Mutating a nanobody against a bacterial Wzt C-terminal domain-containing protein

The target was a bacterial protein containing a Wzt C-terminal domain, and the binder was a 126-residue nanobody.

Target sequence: MASSVSKETKQSKDLKLELLYTLFCDDVRLEVGNKLSLMGVFQNIMVQQLPVSLIKFAVVNHWQGEGEYLSEVRILTPDRKLPVVVSQPTRFEIASRGFADNISFFVNVTFPSAGEYWVQTLINSNLFDEQPLTITDGRESPPMGSSDVVH

Starting nanobody: EVQLVESGGGLVQPGGSLRLSCAASGRTFSSYIMAWFRQAPGQEREFVAGINRDGGLTLYADSVRGRFTNSRDNSKNTLYLQMNSLRAEDTAVYYCAAEEGGEALIIILGRGSYYWGQGTLVTVSS

In silico complex, binder last:
Amino acid sequence: MASSVSKETKQSKDLKLELLYTLFCDDVRLEVGNKLSLMGVFQNIMVQQLPVSLIKFAVVNHWQGEGEYLSEVRILTPDRKLPVVVSQPTRFEIASRGFADNISFFVNVTFPSAGEYWVQTLINSNLFDEQPLTITDGRESPPMGSSDVVH
Amino acid sequence: EVQLVESGGGLVQPGGSLRLSCAASGRTFSSYIMAWFRQAPGQEREFVAGINRDGGLTLYADSVRGRFTNSRDNSKNTLYLQMNSLRAEDTAVYYCAAEEGGEALIIILGRGSYYWGQGTLVTVSS
Repeated sequence: MASSVSKETKQSKDLKLELLYTLFCDDVRLEVGNKLSLMGVFQNIMVQQLPVSLIKFAVVNHWQGEGEYLSEVRILTPDRKLPVVVSQPTRFEIASRGFADNISFFVNVTFPSAGEYWVQTLINSNLFDEQPLTITDGRESPPMGSSDVVH
Repeated sequence: EVQLVESGGGLVQPGGSLRLSCAASGRTFSSYIMAWFRQAPGQEREFVAGINRDGGLTLYADSVRGRFTNSRDNSKNTLYLQMNSLRAEDTAVYYCAAEEGGEALIIILGRGSYYWGQGTLVTVSS
């Protein structure tokens, strides 16, 4: 009989805070009543040159919970050794069992190589969530929809 | 800590213009990202415009895009909101907000921990 070991996480187990989603998008429009329109949601970007600079994009964190927190968003290189971009720590507060939207706009971010970059969200200086953002070199991949000729 | 004081509010006719100012004191103004929010009676405080530390990125709520211009003068520690083509629905108390900035422009929707000014009233009435 195989025993299971409970996975211990140091992250948000003791916080009244849940990250409902993180999305990357080209732009966010803020509508009447603080509603959001997320424009150009992506997880992968195919580029025709490297290094490449993205002029503007956004990382959207949607939270539920209560309390006051310090949030950071950063993007690390695929080996996690170097930051590509880092937001400053920013406090936010959620009223009892409420929601919050944290929208981080980054400009002129340079990605030096193709690969799977790591978009990290930190709460109170601890890693809370991590998601991949893939940069694909379109010069090294076959065009989408290319037919293969069977010989 | 930064202290923020808004000015320039007043009564204006529809189609008119106003320029709001937000004077900052305390910590270095150029290290803050800045925003304007507004609140009409019976409404939640809503985002109007945001600007990063050097002014290279500005963002607008859809309802004001094309009519309002957010700008900053870091040598004068002042944030500006030029409001053109004003409408009755622009009537609100306008608040200047600051948060410690980096390279990102961060907008918190909800009960954010901004440094807030006390507000300046804009009334658009015929």

The site lay mostly on the target's β-strands, around Asp27 to Leu36, Ser87 to Ala95 and Ala100 to Val107. The nanobody met it with CDR3, CDR2 and part of its framework. Numbering is sequential along each chain, not an antibody scheme. All structures and binding effects here came from calculation, not experiment. Each mutant was compared with the template, the best design up to that point.

Mutant 1. Asn52 to Ser and Leu59 to His, both in CDR2, improved predicted binding. Position 52 made no lasting contact either way. Leu59 had rested against target Phe105; His59 kept that contact and added a hydrogen bond to the backbone of target Val28. A ring that can both pack and hydrogen-bond probably suited this spot. This mutant became the template.

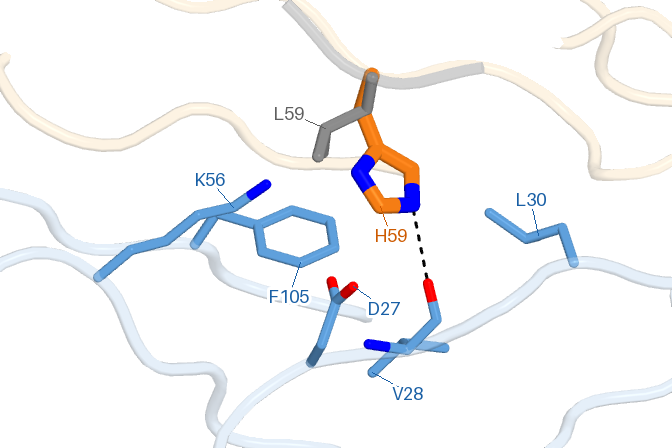
Leu59 to His near target Val28 and Phe105, with the old side chain gray, the new one orange and target residues blue. Here and below, any dashes link polar atoms that lie close in one sampled model; the text goes by what most predictions agree on, which may be fewer bonds.

Mutant 2. Leu57 to Ile in CDR2, with Glu99 to Gln and Ile108 to Asn in CDR3, was favored by the calculation. Ile57 stayed against target Val107 but left target Lys56, and position 99 remained peripheral. Ile108 had packed against target Thr90, Phe92 and Asn102, whereas Asn108 hydrogen-bonded to target Asn102 and the backbone of target Arg91. Satisfying those polar groups may have helped, though the mutation was not tested alone. All three were carried forward.

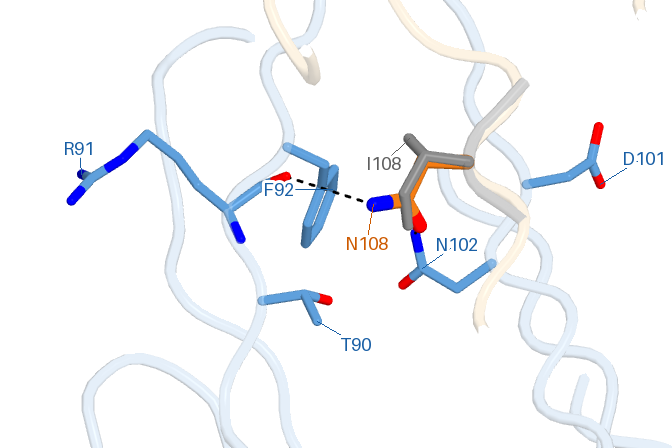
Ile108 to Asn beside target Thr90, Arg91, Phe92 and Asn102.

Mutant 3. With Ser31 to Thr in CDR1, His59 to Leu, Ile106 to Ser and Leu109 to Phe, predicted binding fell sharply. Position 31 stayed off the target, Leu59 gave up the bond to target Val28, and the smaller Ser106 lost contact with target Ser104. Phe109 reached target Leu36 but lost target Ile103 and the backbone bond to target Asp101, suggesting that the ring fitted poorly. The template was kept.

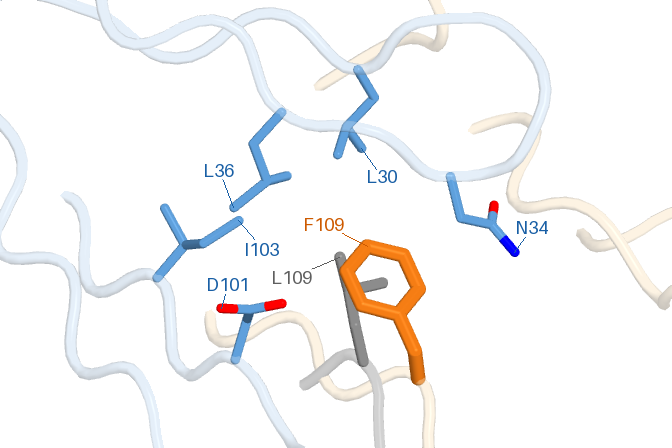
Leu109 to Phe among target Leu30, Asn34, Leu36, Asp101 and Ile103.

Mutant 4. Gly101 to Ser, Leu105 to Tyr, Ile106 to Leu and Leu109 to Arg, all in CDR3, were strongly disfavored. No reliable bound structure emerged. In the template, Leu105 had lain against target Phe105, and Leu109 against target Leu30 and Ile103. A charged arginine among those nonpolar groups was one plausible cause.

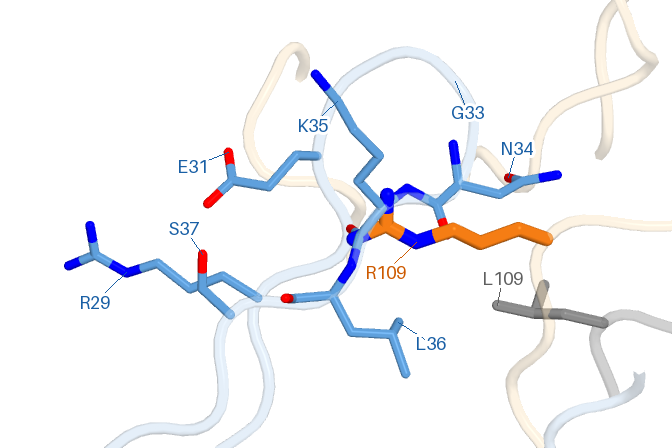
Leu109 to Arg, laid onto the template's pose near target Glu31, Asn34 and Leu36.

Mutant 5. Ile106 to Gln, Ile107 to Met and Gly110 to Trp greatly reduced predicted binding. Gln106 hydrogen-bonded to target Ser87, Thr90 and Ser104, and Trp110 packed against target Ala100 and Asp101. However, Met107 lost target Leu30 and the pose shifted, breaking the bonds from binder Asn108 and Leu109 to the target backbone. The new contacts apparently did not repay that disruption.

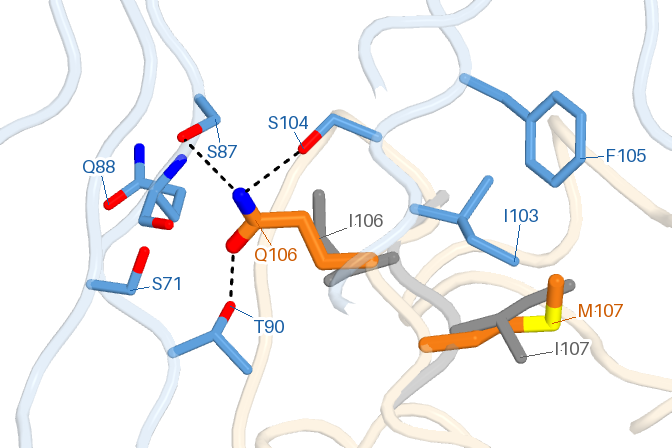
Ile107 to Met and Ile106 to Gln near target Ser87, Thr90, Ile103, Ser104 and Phe105.

Mutant 6. The calculation heavily disfavored Leu105 to Met, Ile106 to Leu, Asn108 to Val and Gly110 to Val. The nanobody could not be placed with confidence. Valine could not supply the side-chain hydrogen bonds of Asn108, but the other three mutations could also have contributed.

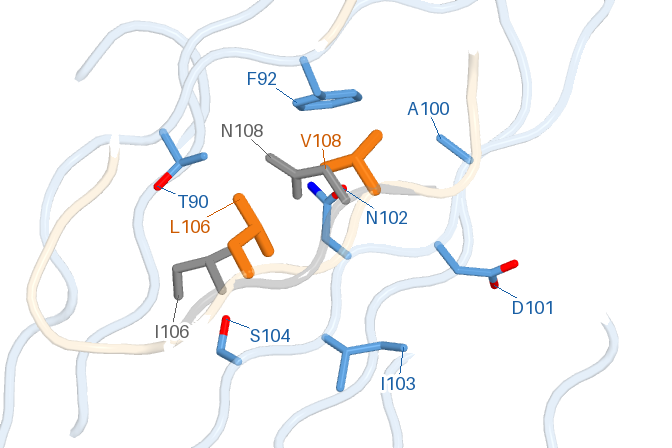
Asn108 to Val and Ile106 to Leu near target Thr90, Phe92, Asn102 and Ser104.

Mutant 7. Ile106 to Val, Asn108 to Gly, Gly110 to Arg and Ser113 to Gly left predicted binding essentially unchanged. Val106 still packed against target Thr90 and Ser104, and position 113 stayed marginal. Gly108 lost the asparagine's hydrogen bonds, but Arg110 bonded to target Asn102 and packed against target Phe92 and Ala100, perhaps compensating. The template stayed as it was.

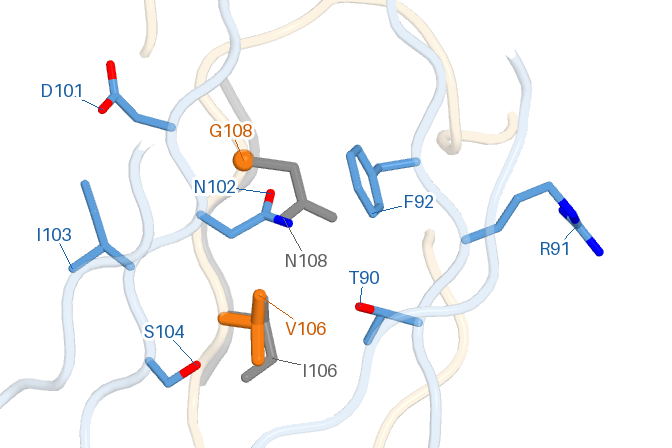
Ile106 to Val and Asn108 to Gly near target Thr90, Arg91, Asn102 and Ser104.

Mutant 8. Predicted binding was much reduced by His59 to Leu, Ile106 to Asn and Gly110 to Ser. Asn106 hydrogen-bonded to target Ser104, and Ser110 to the backbone of target Glu93. As in mutant 3, Leu59 lacked the bond to target Val28, binder Glu46 lost its bond to target Gly33, and binder Ile107 left target Leu30 and Phe105. The repeated pattern cast suspicion on Leu59.

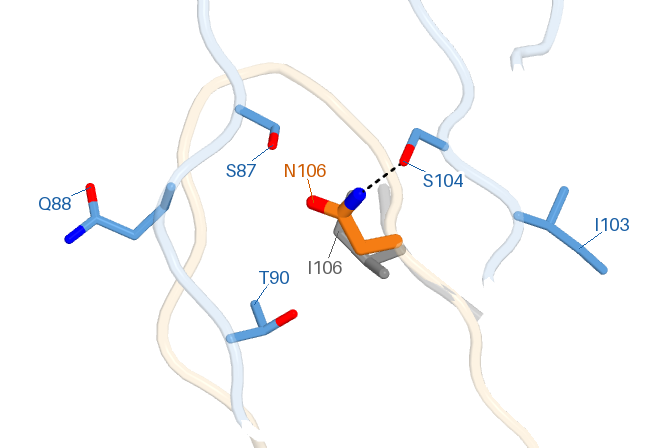
Ile106 to Asn beside target Thr90 and Ser104.

Mutant 9. Ile57 to Glu with His59 to Asn was strongly disfavored. Both positions still touched their partners, target Val107 and Phe105 respectively, but the hydrogen bond to target Val28 disappeared. That loss, or a carboxylate placed against a nonpolar valine, could explain the result.

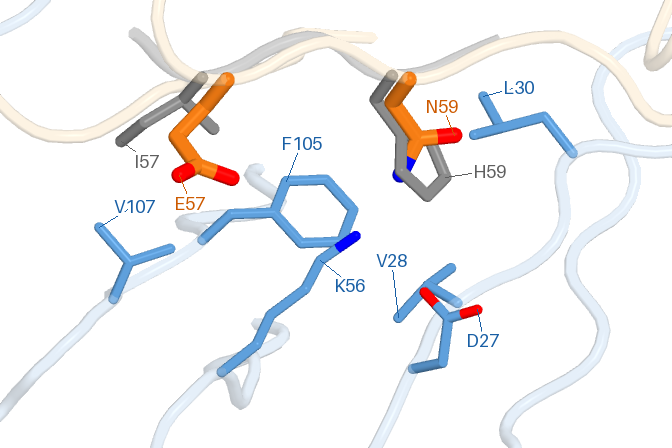
His59 to Asn and Ile57 to Glu near target Val28, Phe105 and Val107.

Mutant 10. Leu105 to Glu and Asn108 to Gly brought a large reduction in predicted binding. No dependable pose was found. Replacing leucine with a charge against target Phe105 seemed the likelier cause, since Gly108 had been tolerated in mutant 7, although there it had Arg110 nearby.

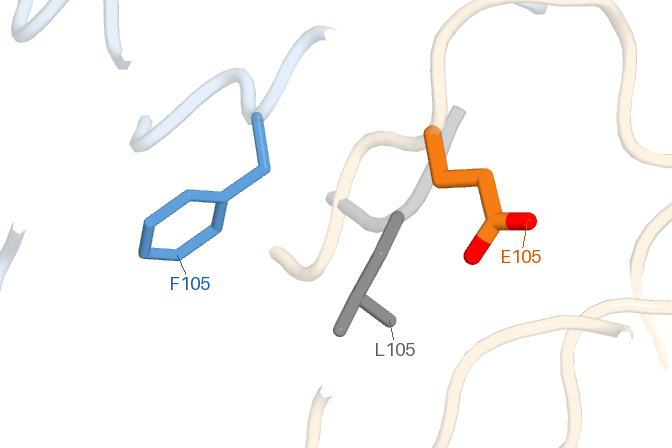
Leu105 to Glu beside target Phe105.

Mutant 11. Ser31 to Thr, Glu103 to Gly, Ile106 to Asn and Gly112 to Ala improved predicted binding. Thr31 made no lasting contact, and Ala112 only grazed target Glu93. Asn106 hydrogen-bonded to target Ser104, as it had in mutant 8, so that bond alone did not guarantee a gain. Glu103 had made no stable contact, whereas Gly103 lay lightly against the target. Binder Glu100, Gly102 and Ala104 gained backbone hydrogen bonds to target Thr90, Gln88 and Phe105, respectively. Glycine's flexibility may have let the loop settle closer. This became the new template.

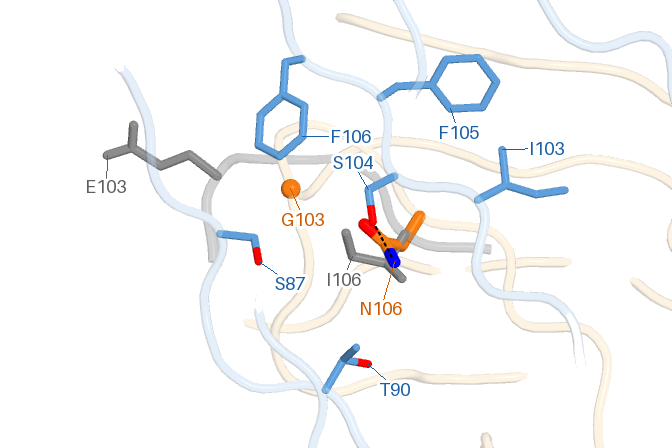
Ile106 to Asn and Glu103 to Gly near target Ser87, Ser104, Phe105 and Phe106.

Mutant 12. Arg53 to Asp in CDR2, with Gly103 to Ser, Ala104 to Ser and Leu105 to Ile, was heavily disfavored. The calculation gave no trustworthy complex. Arg53 had only brushed target Gln88, but binder Ala104 and Leu105 had both paired with the backbone of target Phe105. That stretch may have been sensitive even to modest changes in shape or polarity.

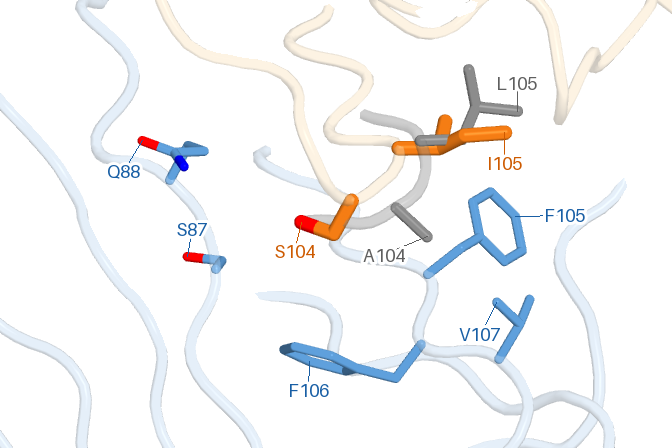
Ala104 to Ser and Leu105 to Ile near target Phe105, Phe106 and Val107.

Mutant 13. After Gly102 to Pro and Asn106 to Thr, predicted binding was far lower. Pro102 packed against target Ser87 and Gln88 but lost the backbone bond to the latter, consistent with proline's rigidity and missing amide hydrogen. Thr106 touched target Thr90 instead of bonding to target Ser104. Hydrogen bonds from binder Gln99, Glu100 and Ala104 also vanished.

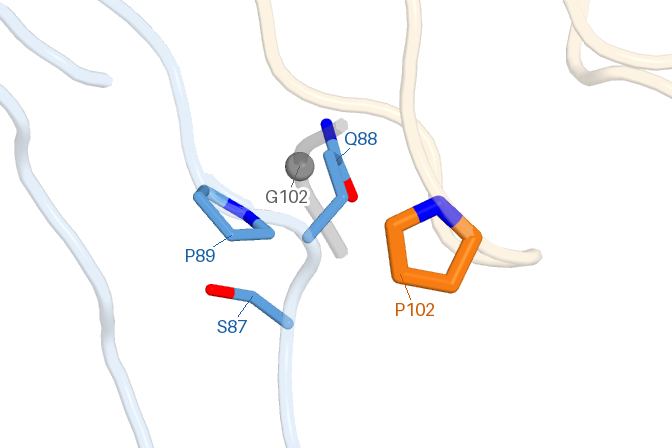
Gly102 to Pro near target Ser87, Gln88 and Pro89, with the old binder laid onto the new pose.

Mutant 14. Leu105 to Ala, Ile107 to Phe, Leu109 to Phe and Arg111 to Ser sharply reduced predicted binding. The binding pose became uncertain. All four original residues had combined side-chain packing with backbone pairing, to target Phe105, Ile103, Asp101 and Glu93 in turn. Shrinking two and enlarging two probably spoiled that fit.

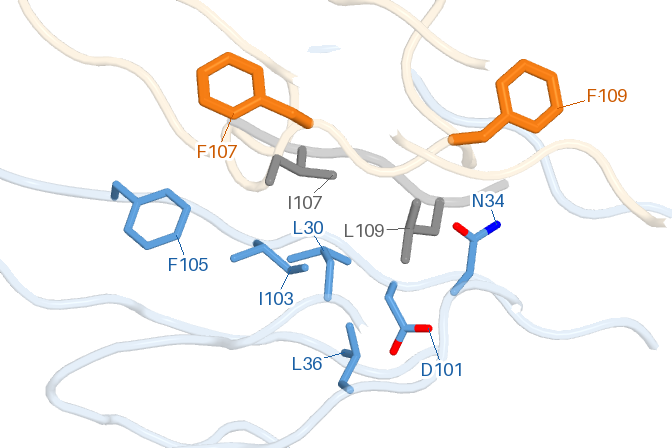
Leu109 to Phe and Ile107 to Phe, laid onto the template's pose near target Leu30, Leu36 and Ile103.

Mutant 15. The calculation strongly disfavored His59 to Leu, Gly103 to Asp, Asn106 to Ile and Asn108 to Ile. Three of these restored starting residues, which added packing but lost hydrogen bonds to target Val28, Ser104, Thr90 and Asn102. Asp103 had no stable contact, and binder Gln99 and Glu100 lost their bonds to target Thr90. Extra nonpolar contact seemed a poor substitute for this network.

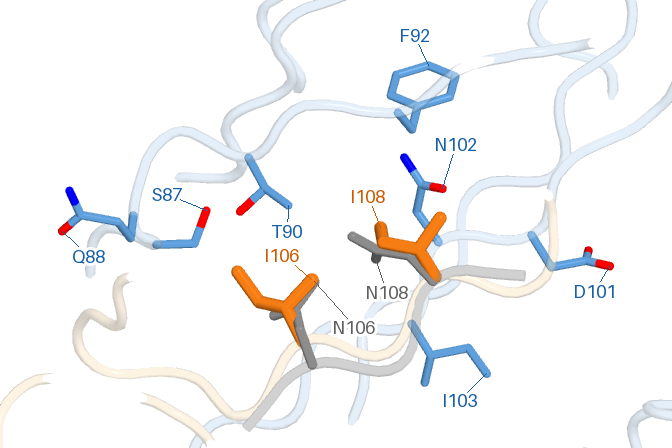
Asn108 to Ile and Asn106 to Ile near target Thr90, Phe92 and Asn102.

Mutant 16. Arg53 to Tyr with Ile107 to Ser greatly reduced predicted binding. No convincing pose remained. Arg53 had been peripheral, whereas Ile107 had packed against target Leu30 and Ile103, so a small polar serine at that nonpolar patch was the likelier cause.

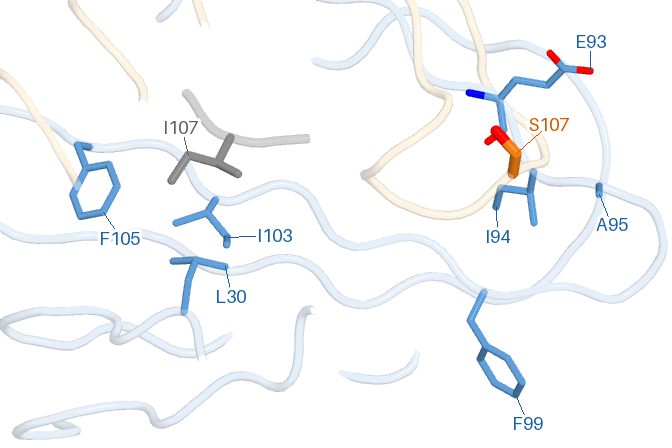
Ile107 to Ser, laid onto the template's pose near target Leu30, Ile103 and Phe105.

The best design was mutant 11, which also carried the mutations of mutants 1 and 2. Its predicted binding was much improved over the start, and its interface was modelled with confidence.

Final nanobody: EVQLVESGGGLVQPGGSLRLSCAASGRTFSTYIMAWFRQAPGQEREFVAGISRDGGITHYADSVRGRFTNSRDNSKNTLYLQMNSLRAEDTAVYYCAAQEGGGALNINLGRASYYWGQGTLVTVSS

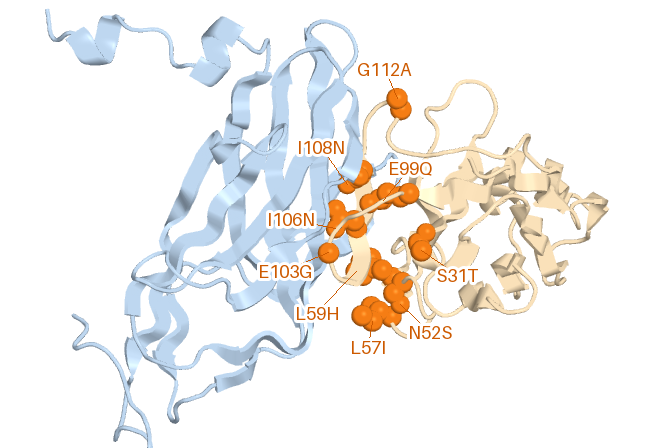
The final complex, with the target pale blue, the binder pale orange and side chains that differ from the start as orange spheres.

Overall, the predictions favored a CDR3 that paired its backbone with the target's strands through binder positions 104, 105, 107, 109 and 111. They favored aliphatic side chains at Leu105, Ile107 and Leu109, with Arg111 lying against target Glu93. Between these, Asn106 and Asn108 supplied hydrogen bonds to target Ser104, Thr90 and Asn102, although other residues were tolerated there in one combination. Glycines at binder positions 102 and 103 accompanied further backbone bonding. In CDR2, the predictions favored His59, bridging target Val28 and Phe105, and a nonpolar residue at 57 against target Val107. Binder framework residues 45 to 47 and Asp62 held the target's Arg29 to Asn34 stretch.

The calculation disfavored every mutant that replaced binder His59, Leu105, Ile107 or Leu109, as well as those with Glu57, Pro102 or Trp110. Because mutations always came in groups, these were patterns rather than isolated effects. They argued against putting charges on the nonpolar patches, and against adding side-chain contacts at the expense of backbone pairing.